# Nanobody mutants at the surface of a DUF5071 protein

The target is a DUF5071 domain-containing protein from Bacteroidota.

Target sequence: MQPQLPKHKGDLEAIADLKNYSYEQVKPIVPELLTWLQDLNWPVAGPIALYLQSIAKHITDDIIAILRGQDEVWKYWLVLVFGTNATAPIDPKLLAEFKRIATQPTKAEIAEETQELALEVIKKTKT

Starting nanobody, numbered sequentially along the chain: QVQLQESGGGLVQPGGSLRLSCAASGTISNLNFMGWYRQAPGKERELVASIYGDGSTYYAESVEGRFTISRDNVKNTLYLQMNSLKPEDTAMYYCRDRISRSWGQGTQVTVSS

Here is the predicted structure of the unmutated complex.
Amino acid sequence: MQPQLPKHKGDLEAIADLKNYSYEQVKPIVPELLTWLQDLNWPVAGPIALYLQSIAKHITDDIIAILRGQDEVWKYWLVLVFGTNATAPIDPKLLAEFKRIATQPTKAEIAEETQELALEVIKKTKT
Amino acid sequence: QVQLQESGGGLVQPGGSLRLSCAASGTISNLNFMGWYRQAPGKERELVASIYGDGSTYYAESVEGRFTISRDNVKNTLYLQMNSLKPEDTAMYYCRDRISRSWGQGTQVTVSS
């Protein structure tokens, strides 16, 4: 069985079995799966985000590449999914990117409220 | 679409308690990321408490130890238990689904001095 990508934002059937695949089985399509997190309000985005959280330790470099890119809305959602609402300990390389956003944000990161999410990552880990 | 309805606000004396409720309906994300915010007159809206998808919680320093956030996933209801209330807690309190970014209408909490 081969993992599938959605054909449109509502294509829940295509990804119904996604949770059953290992990282090694989805590795070729991880960049494409991440594109479905550009708006967490898409019907497929929640299930895909939940799955990607379960393999987050394997895809740190893919996440960082987006955080260093130009799509400010996509960055916001990735900080939310893999930082603020993370379900497992955050890889040190990824945590360093969140700390940079929290303490040395760009103007765009402030305007998109991405800095606020990153600050919450830091505060949450200090409980 | 997510619809949020807050209740439980009111007038209370310093040191008193209130319990806020937020009934959620519609298409709620399976990431389960919700929070309580407040806005006092002339101030920015601020995060008071949050509950995350894994059930862990976060509190603003000004309310930690006095407020408790909880969630009933069967009723799709978010709660904020507020104890040892102070005049500084006077604000409009808002429930938020942090995935849809939806806000409730708010419920007023007034701690009289």

The structures are computed, and every statement about binding is a prediction rather than a measurement.

## The CDR2 loop

As far as binding the target goes, p.Tyr52Gly is predicted to be detrimental relative to the starting design, which is the initial reference. Binder Tyr52, in CDR2, lies against target Thr84, Glu120 and Lys124 and hydrogen-bonds to Glu120. Glycine only grazes Lys124. Binder Ser50 picks up a bond to Glu120, but this apparently does not replace the missing ring, and the reference stays.

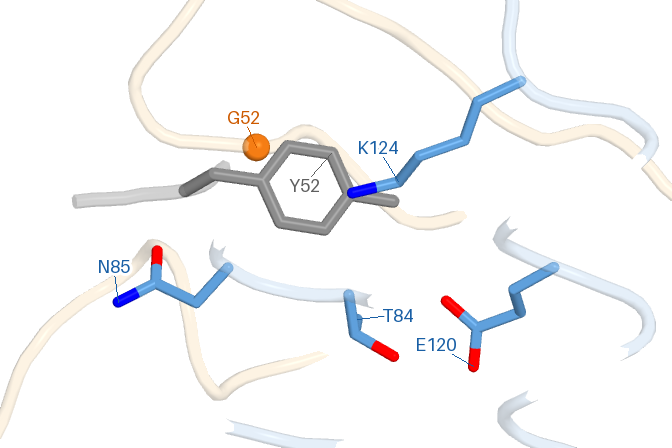
The p.Tyr52Gly site with target Thr84, Asn85, Glu120 and Lys124; in close-ups the old side chain is gray, the new one orange and target residues blue. These views use one predicted model apiece and draw its polar contacts as dashes; the text counts only contacts that most of the models share.

Adding p.Tyr52Arg to the binder should make binding much weaker. Arginine hydrogen-bonds to the backbone of target Glu120 and Lys123, but gives up the tyrosine's packing and brings a positive charge close to target Lys124. Repulsion probably compounds the loss of the ring, and Tyr52 is retained.

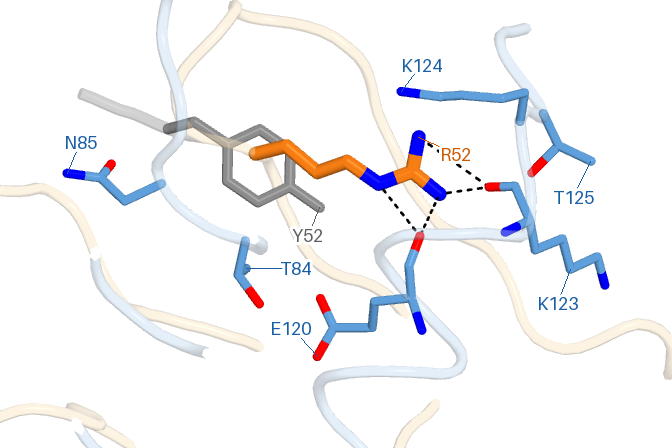
The p.Tyr52Arg site with target Thr84, Asn85, Glu120, Lys123, Lys124 and Thr125.

The next mutant carries p.Gly53Gln, and predicted binding is enhanced by it. Binder Gly53 offers only a backbone hydrogen bond to target Asn85. Glutamine keeps that bond, adds side-chain bonds to Asn85 and the target's own Gln53, and rests against target Thr87. An amide can both donate and accept hydrogen bonds, which likely suits these polar neighbours. This mutant becomes the reference.

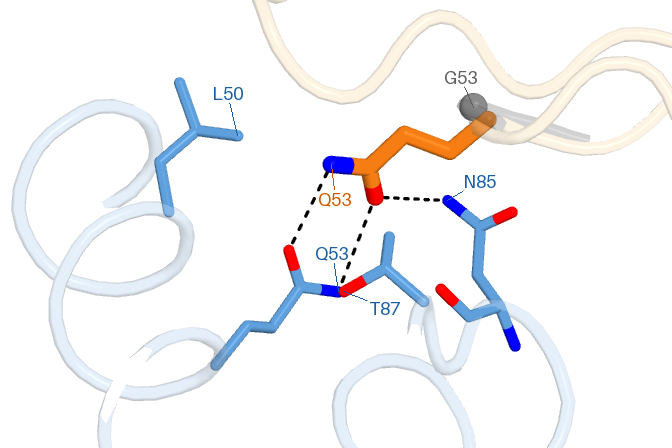
The p.Gly53Gln site with target Leu50, Gln53, Asn85 and Thr87.

## CDR1, CDR3 and the contacts around target Glu120

Relative to the reference, p.Phe33Tyr makes the modelled interaction much weaker. Binder Phe33, in CDR1, sits against target Leu80, Thr84 and Asn85. Tyrosine loses the Thr84 contact, and its hydroxyl finds no bonding partner on the target. The site may have little room for a longer aromatic side chain. Despite new contacts elsewhere, the change is dropped.

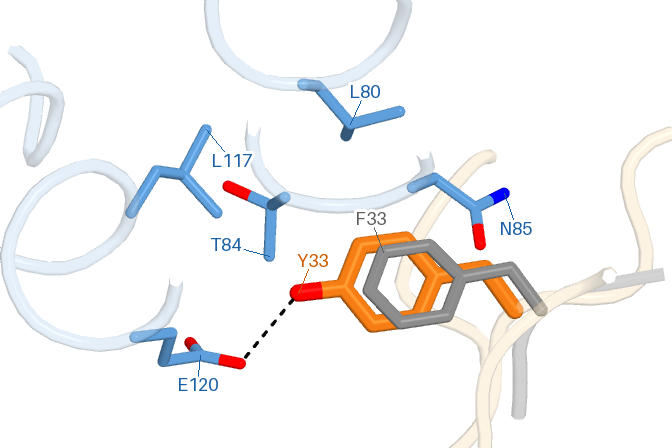
The p.Phe33Tyr site with target Leu80, Thr84, Asn85, Leu117 and Glu120.

For binding, p.Leu31Asp + p.Arg98Lys + p.Ser100Thr is predicted to be strongly detrimental. In CDR1, binder Leu31 covers target Leu40, Ala49 and Leu50 and makes a backbone bond to Asn85, whereas aspartate holds no lasting contact. In CDR3, Lys98 preserves the salt bridge to target Glu120, and Thr100 brushes target Asn41 as serine does. A carboxylate facing a hydrophobic patch is the likeliest cause, although this mutant cannot separate the changes. None is kept.

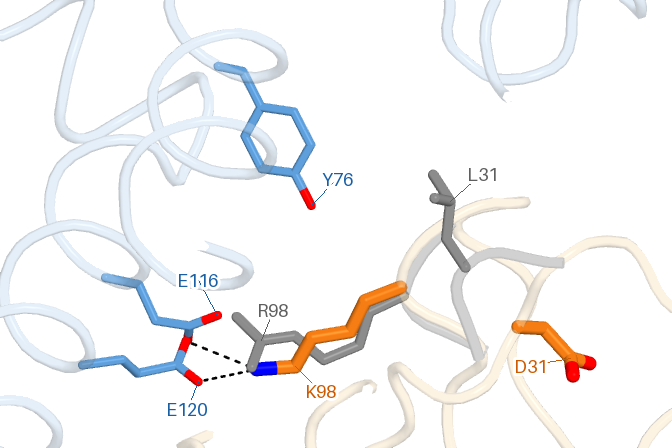
The p.Leu31Asp and p.Arg98Lys sites with target Tyr76, Glu116 and Glu120, the old binder overlaid on the new pose.

With p.Tyr52Leu, the binder is expected to bind much more weakly. Leucine only skims target Thr84, Asn85, Glu120 and Lys124, and it cannot form the tyrosine's hydrogen bond. Binder Asn30 and Leu31 also lose contact with target Leu50. Hydrophobic character alone seems insufficient at position 52, and the reference is unchanged.

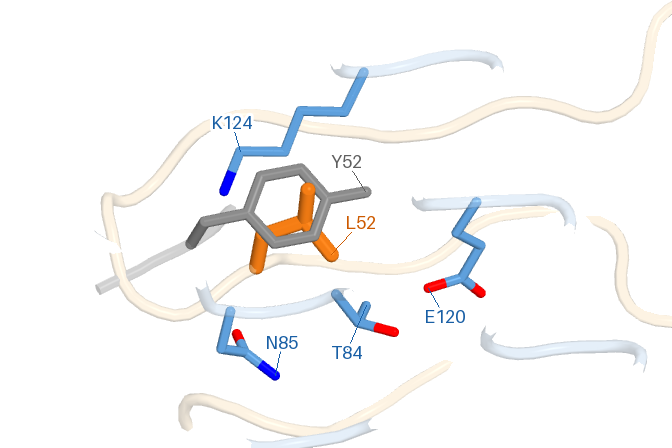
The p.Tyr52Leu site with target Thr84, Asn85, Glu120 and Lys124.

Here p.Ser50Gly is examined, and computed binding is diminished by it. Binder Ser50, in CDR2, makes only glancing contact with target Glu120, and glycine has no persistent contact. Nearby, binder Tyr52 stops packing against Glu120. The serine may therefore help position its neighbours, and it stays.

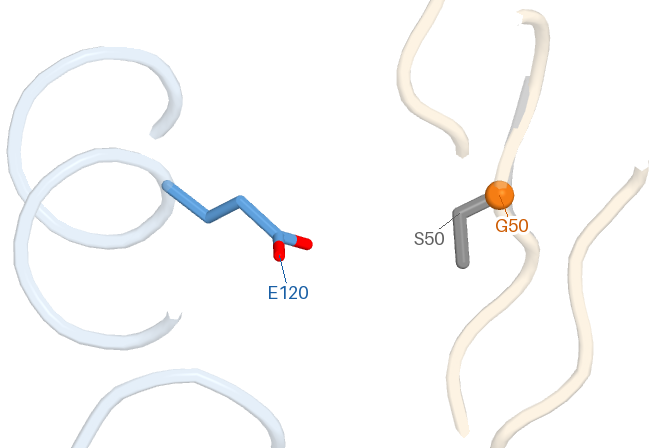
The p.Ser50Gly site with target Glu120.

Compared with the reference, p.Tyr52Trp greatly weakens the predicted interaction. The local contacts do not explain this, since tryptophan still lies against target Thr84, Glu120 and Lys124 and still bonds to Glu120. Further away, binder Leu31 loses target Ala49 and its backbone bond to Asn85. The larger ring may shift the binder at the expense of CDR1, and tyrosine is again retained.

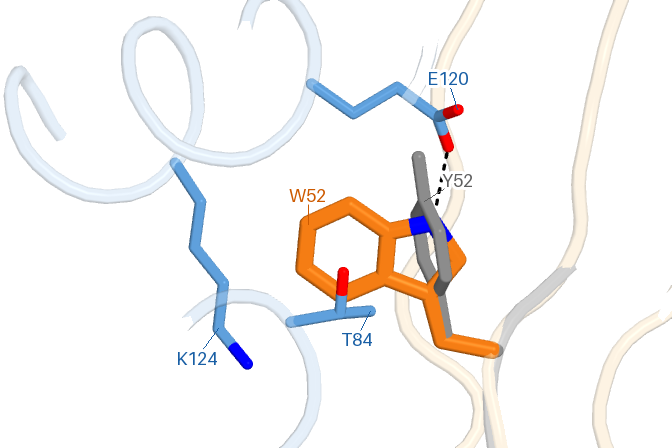
The p.Tyr52Trp site with target Thr84, Glu120 and Lys124, the old binder overlaid on the new pose.

## Positions near target Asn41 and Asn85

In terms of predicted binding, p.Ser100Pro is detrimental. Serine and proline both make only marginal contact with target Asn41, so direct contacts offer no explanation. Proline restricts the backbone and removes its amide hydrogen, which could alter the shape of CDR3. The change is not carried forward.

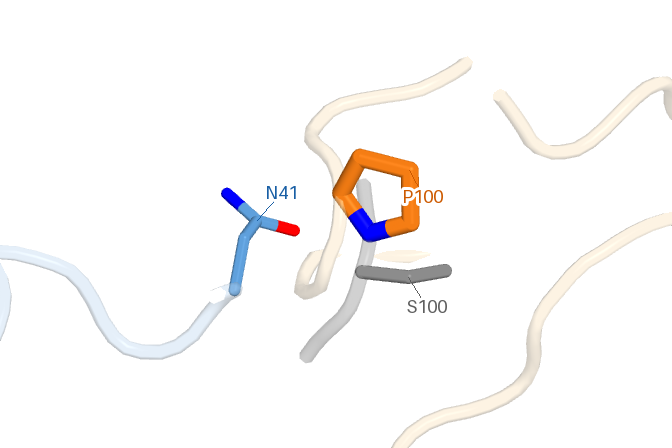
The p.Ser100Pro site with target Asn41.

Adding p.Gln53Thr to the binder should leave binding about the same. Threonine no longer reaches target Gln53 or Thr87, but it keeps both side-chain and backbone bonds to target Asn85 and sits snugly against that residue. This suggests that bonding to Asn85 matters more here than the longer reach of glutamine. The reference keeps Gln53.

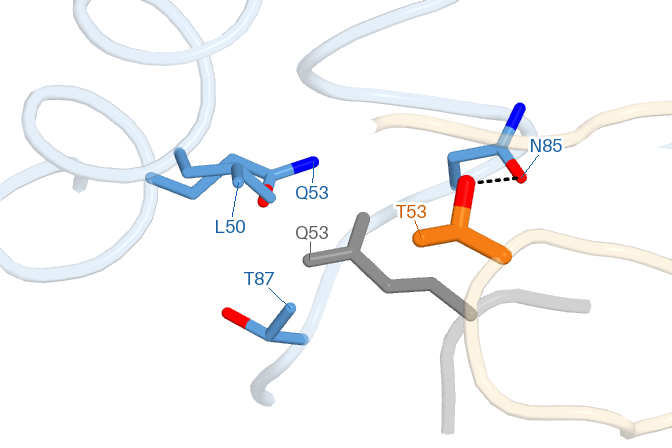
The p.Gln53Thr site with target Leu50, Gln53, Asn85 and Thr87.

The next change is p.Leu31Gly, and modelled binding is diminished by it. The leucine's contacts with target Leu40, Ala49 and Leu50 disappear, along with the backbone bond to Asn85. Binder framework residues Tyr37 and Leu47 gain contacts with target Glu116 and Glu120, respectively, but these apparently do not offset the uncovered hydrophobic patch. The reference stands.

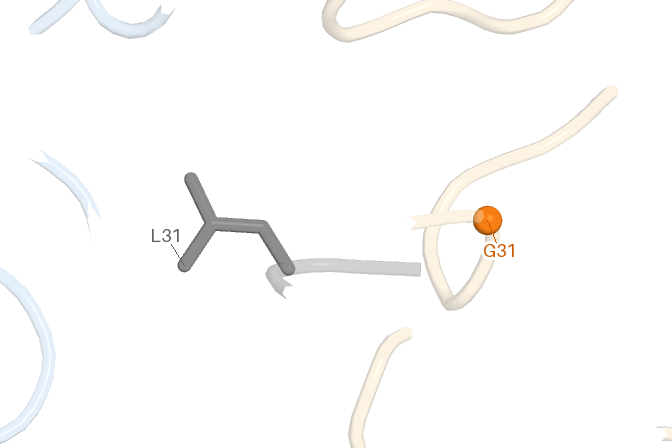
The p.Leu31Gly site, with the old binder overlaid on the new pose and no target residue close enough to be drawn.

Relative to the reference, p.Phe33Asn makes the predicted interaction stronger. Asparagine still touches target Leu80, and it hydrogen-bonds to target Thr84 and Asn85, where phenylalanine only packs. Together with the tyrosine result, this suggests that the site prefers a compact polar group able to reach those partners. The framework contacts of Tyr37 and Leu47 appear again, but they also occur in poorer mutants and are unlikely to explain the gain alone. This mutant, with Asn33 and Gln53, becomes the reference.

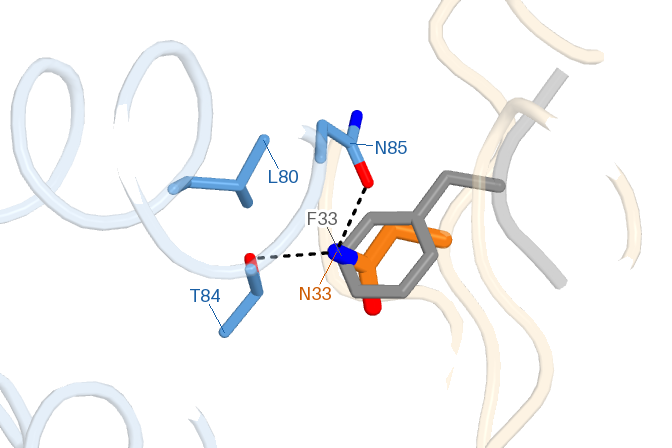
The p.Phe33Asn site with target Leu80, Thr84 and Asn85.

## The hydrophobic patch and its surroundings

As far as binding goes, p.Leu31Met + p.Ser56Asn + p.Ser100Arg is predicted to be highly detrimental. Methionine, although hydrophobic, does not settle on the patch that Leu31 covers. In CDR2, Asn56 loses the serine's hydrogen bond to target Lys124, while Arg100 remains at the fringe of target Asn41. Binder Asn33 also loses its bond to target Thr84. The penalty cannot be assigned to a single change, and all are discarded.

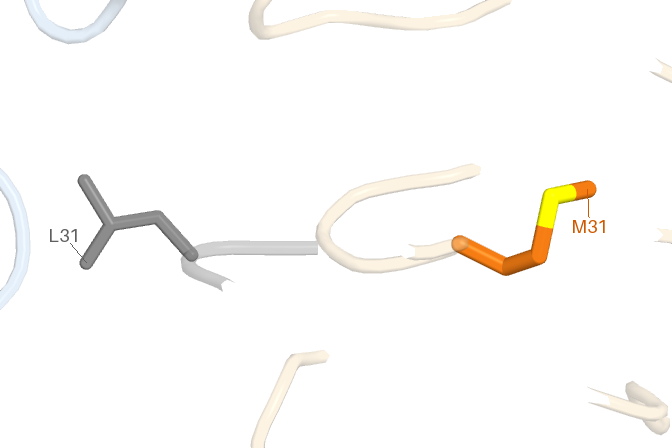
The p.Leu31Met site, with the old binder overlaid on the new pose and no target residue near enough to be shown.

Adding p.Leu31Phe + p.Tyr58Phe + p.Ile99Val should make binding tighter. Phe31 keeps the leucine's packing against target Leu40, Ala49 and Leu50 and extends it to Gly46, Leu80, Val81 and Asn85. In CDR2, Phe58 gives up the tyrosine's hydrogen bond to target Lys123 but lies along Glu120, Lys123 and Lys124. In CDR3, Val99 exchanges target Leu80 for Trp77 while keeping Leu40 and a backbone bond to Asn41.

Binder Ser29 and Asn30 gain bonds to the target backbone, and binder Asn32 gains a backbone bond to target Asn85, whereas binder Gln53 loses its hydrogen bonds. Fuller coverage of the hydrophobic patch is a plausible reason for the improvement, but no change is isolated. All three enter the new reference.

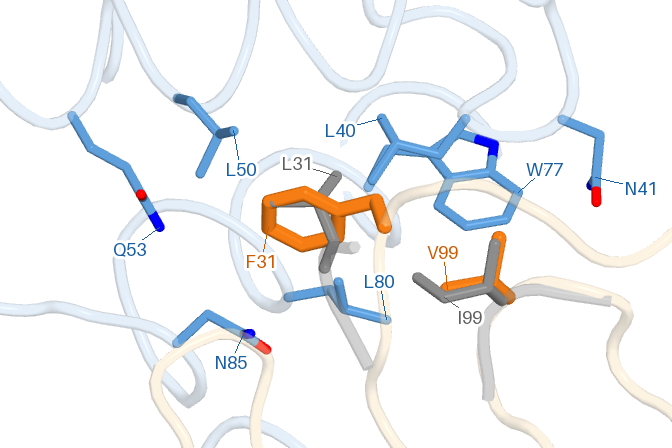
The p.Leu31Phe and p.Ile99Val sites with target Leu40, Asn41, Leu50, Gln53, Trp77, Leu80 and Asn85.

Here p.Ser100Thr is examined alone, and predicted binding is essentially unaffected by it. Threonine, like serine, only brushes target Asn41, so its extra methyl group probably has little to gain or disturb. The reference keeps serine.

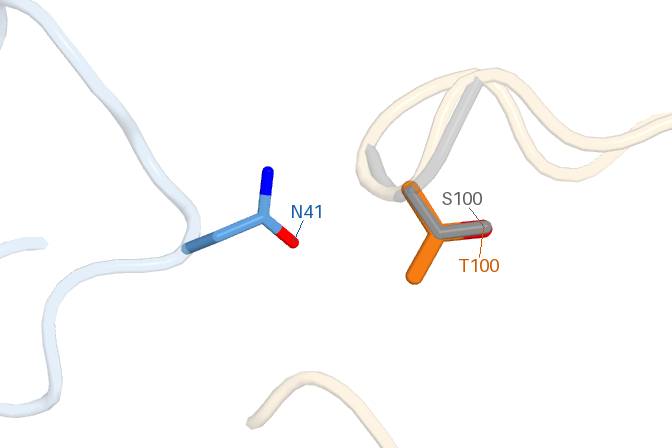
The p.Ser100Thr site with target Asn41.

Against the reference, p.Asn30Ser + p.Phe31Leu + p.Asn33Thr makes the computed interaction weaker. Ser30 lacks the asparagine's bond to the backbone of target Pro43, and Leu31 retains only target Leu40 from the phenylalanine's broad footprint. Thr33 bonds to target Asn85 but loses Thr84 and Leu80. Binder Gln53 recovers some bonds, yet CDR1 as a whole appears to grip less well. The individual costs are unresolved, and the mutant is set aside.

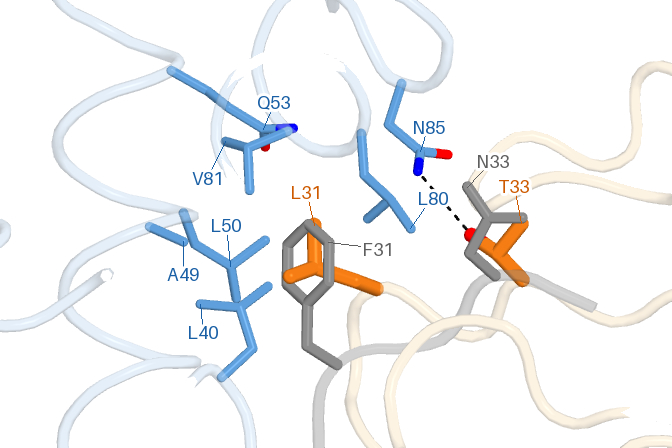
The p.Phe31Leu and p.Asn33Thr sites with target Leu40, Ala49, Leu50, Gln53, Leu80, Val81 and Asn85.

For binding the target, p.Asn33Pro + p.Phe58Tyr + p.Val99Ile is expected to be detrimental. Proline touches target Leu80 and Asn85 but cannot make the asparagine's hydrogen bonds. Tyr58 keeps the same neighbours as phenylalanine, and Ile99 regains target Leu80 as binder Phe31 loses it. Binder Ser29 and Asn30 also lose their bonds to the target backbone. Disruption of CDR1 by proline is a reasonable but unproven explanation, and the reference is retained.

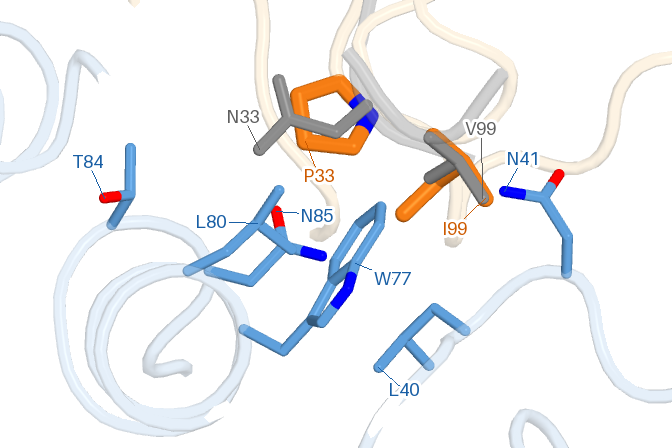
The p.Val99Ile and p.Asn33Pro sites with target Leu40, Asn41, Trp77, Leu80, Thr84 and Asn85.

Adding p.Arg98Lys should make no appreciable difference to binding. Lysine keeps both the salt bridge to target Glu120 and the backbone bond to target Tyr76, so either positive side chain seems adequate. Since p.Ser100Thr is also neutral alone, suspicion falls further on p.Leu31Asp in the earlier combination, although the background differs. Arg98 stays.

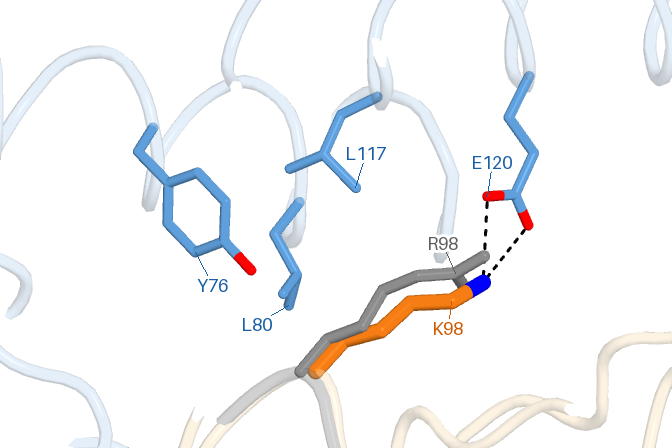
The p.Arg98Lys site with target Tyr76, Leu80, Leu117 and Glu120.

## What the target wants from a binder

The best design carries p.Leu31Phe + p.Phe33Asn + p.Gly53Gln + p.Tyr58Phe + p.Ile99Val. It is predicted to bind far better than the starting nanobody, with a confidently modelled interface.

Final sequence: QVQLQESGGGLVQPGGSLRLSCAASGTISNFNNMGWYRQAPGKERELVASIYQDGSTFYAESVEGRFTISRDNVKNTLYLQMNSLKPEDTAMYYCRDRVSRSWGQGTQVTVSS

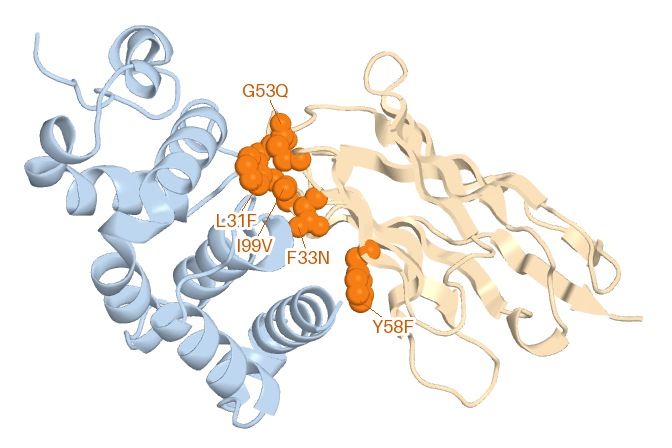
The whole final complex, with the target in pale blue, the binder in pale orange and side chains that differ from the start as orange spheres.

The predictions favor hydrophobic cover for the target patch around Leu40, Ala49, Leu50, Leu80 and Val81. Phenylalanine at binder position 31 provides the broadest cover, with Val99 alongside on target Leu40 and Trp77, although these residues and Phe58 improve the design only as a tested group.

At target Thr84 and Asn85, the predictions favor neutral hydrogen-bonding side chains, notably asparagine at binder position 33. Glutamine and threonine perform similarly at binder position 53, though the glutamine's bonds do not persist in the final model.

Along the target's C-terminal helix, the favored arrangement is tyrosine at binder position 52, supported by Ser50, with an aromatic ring at 58 and arginine or lysine at 98 facing target Glu120. In the final model, binder Arg45, Arg96 and Arg101 also pair with target Glu116, Glu113 and Glu112, respectively, but their contributions are untested.

The predictions argue against replacing binder Tyr52 with glycine, leucine, tryptophan or arginine, the last of which puts a like charge beside target Lys124. They also disfavor tyrosine at binder position 33, proline at 100, glycine at 31 or 50, and probably a negative charge at 31, where the binder meets the hydrophobic patch.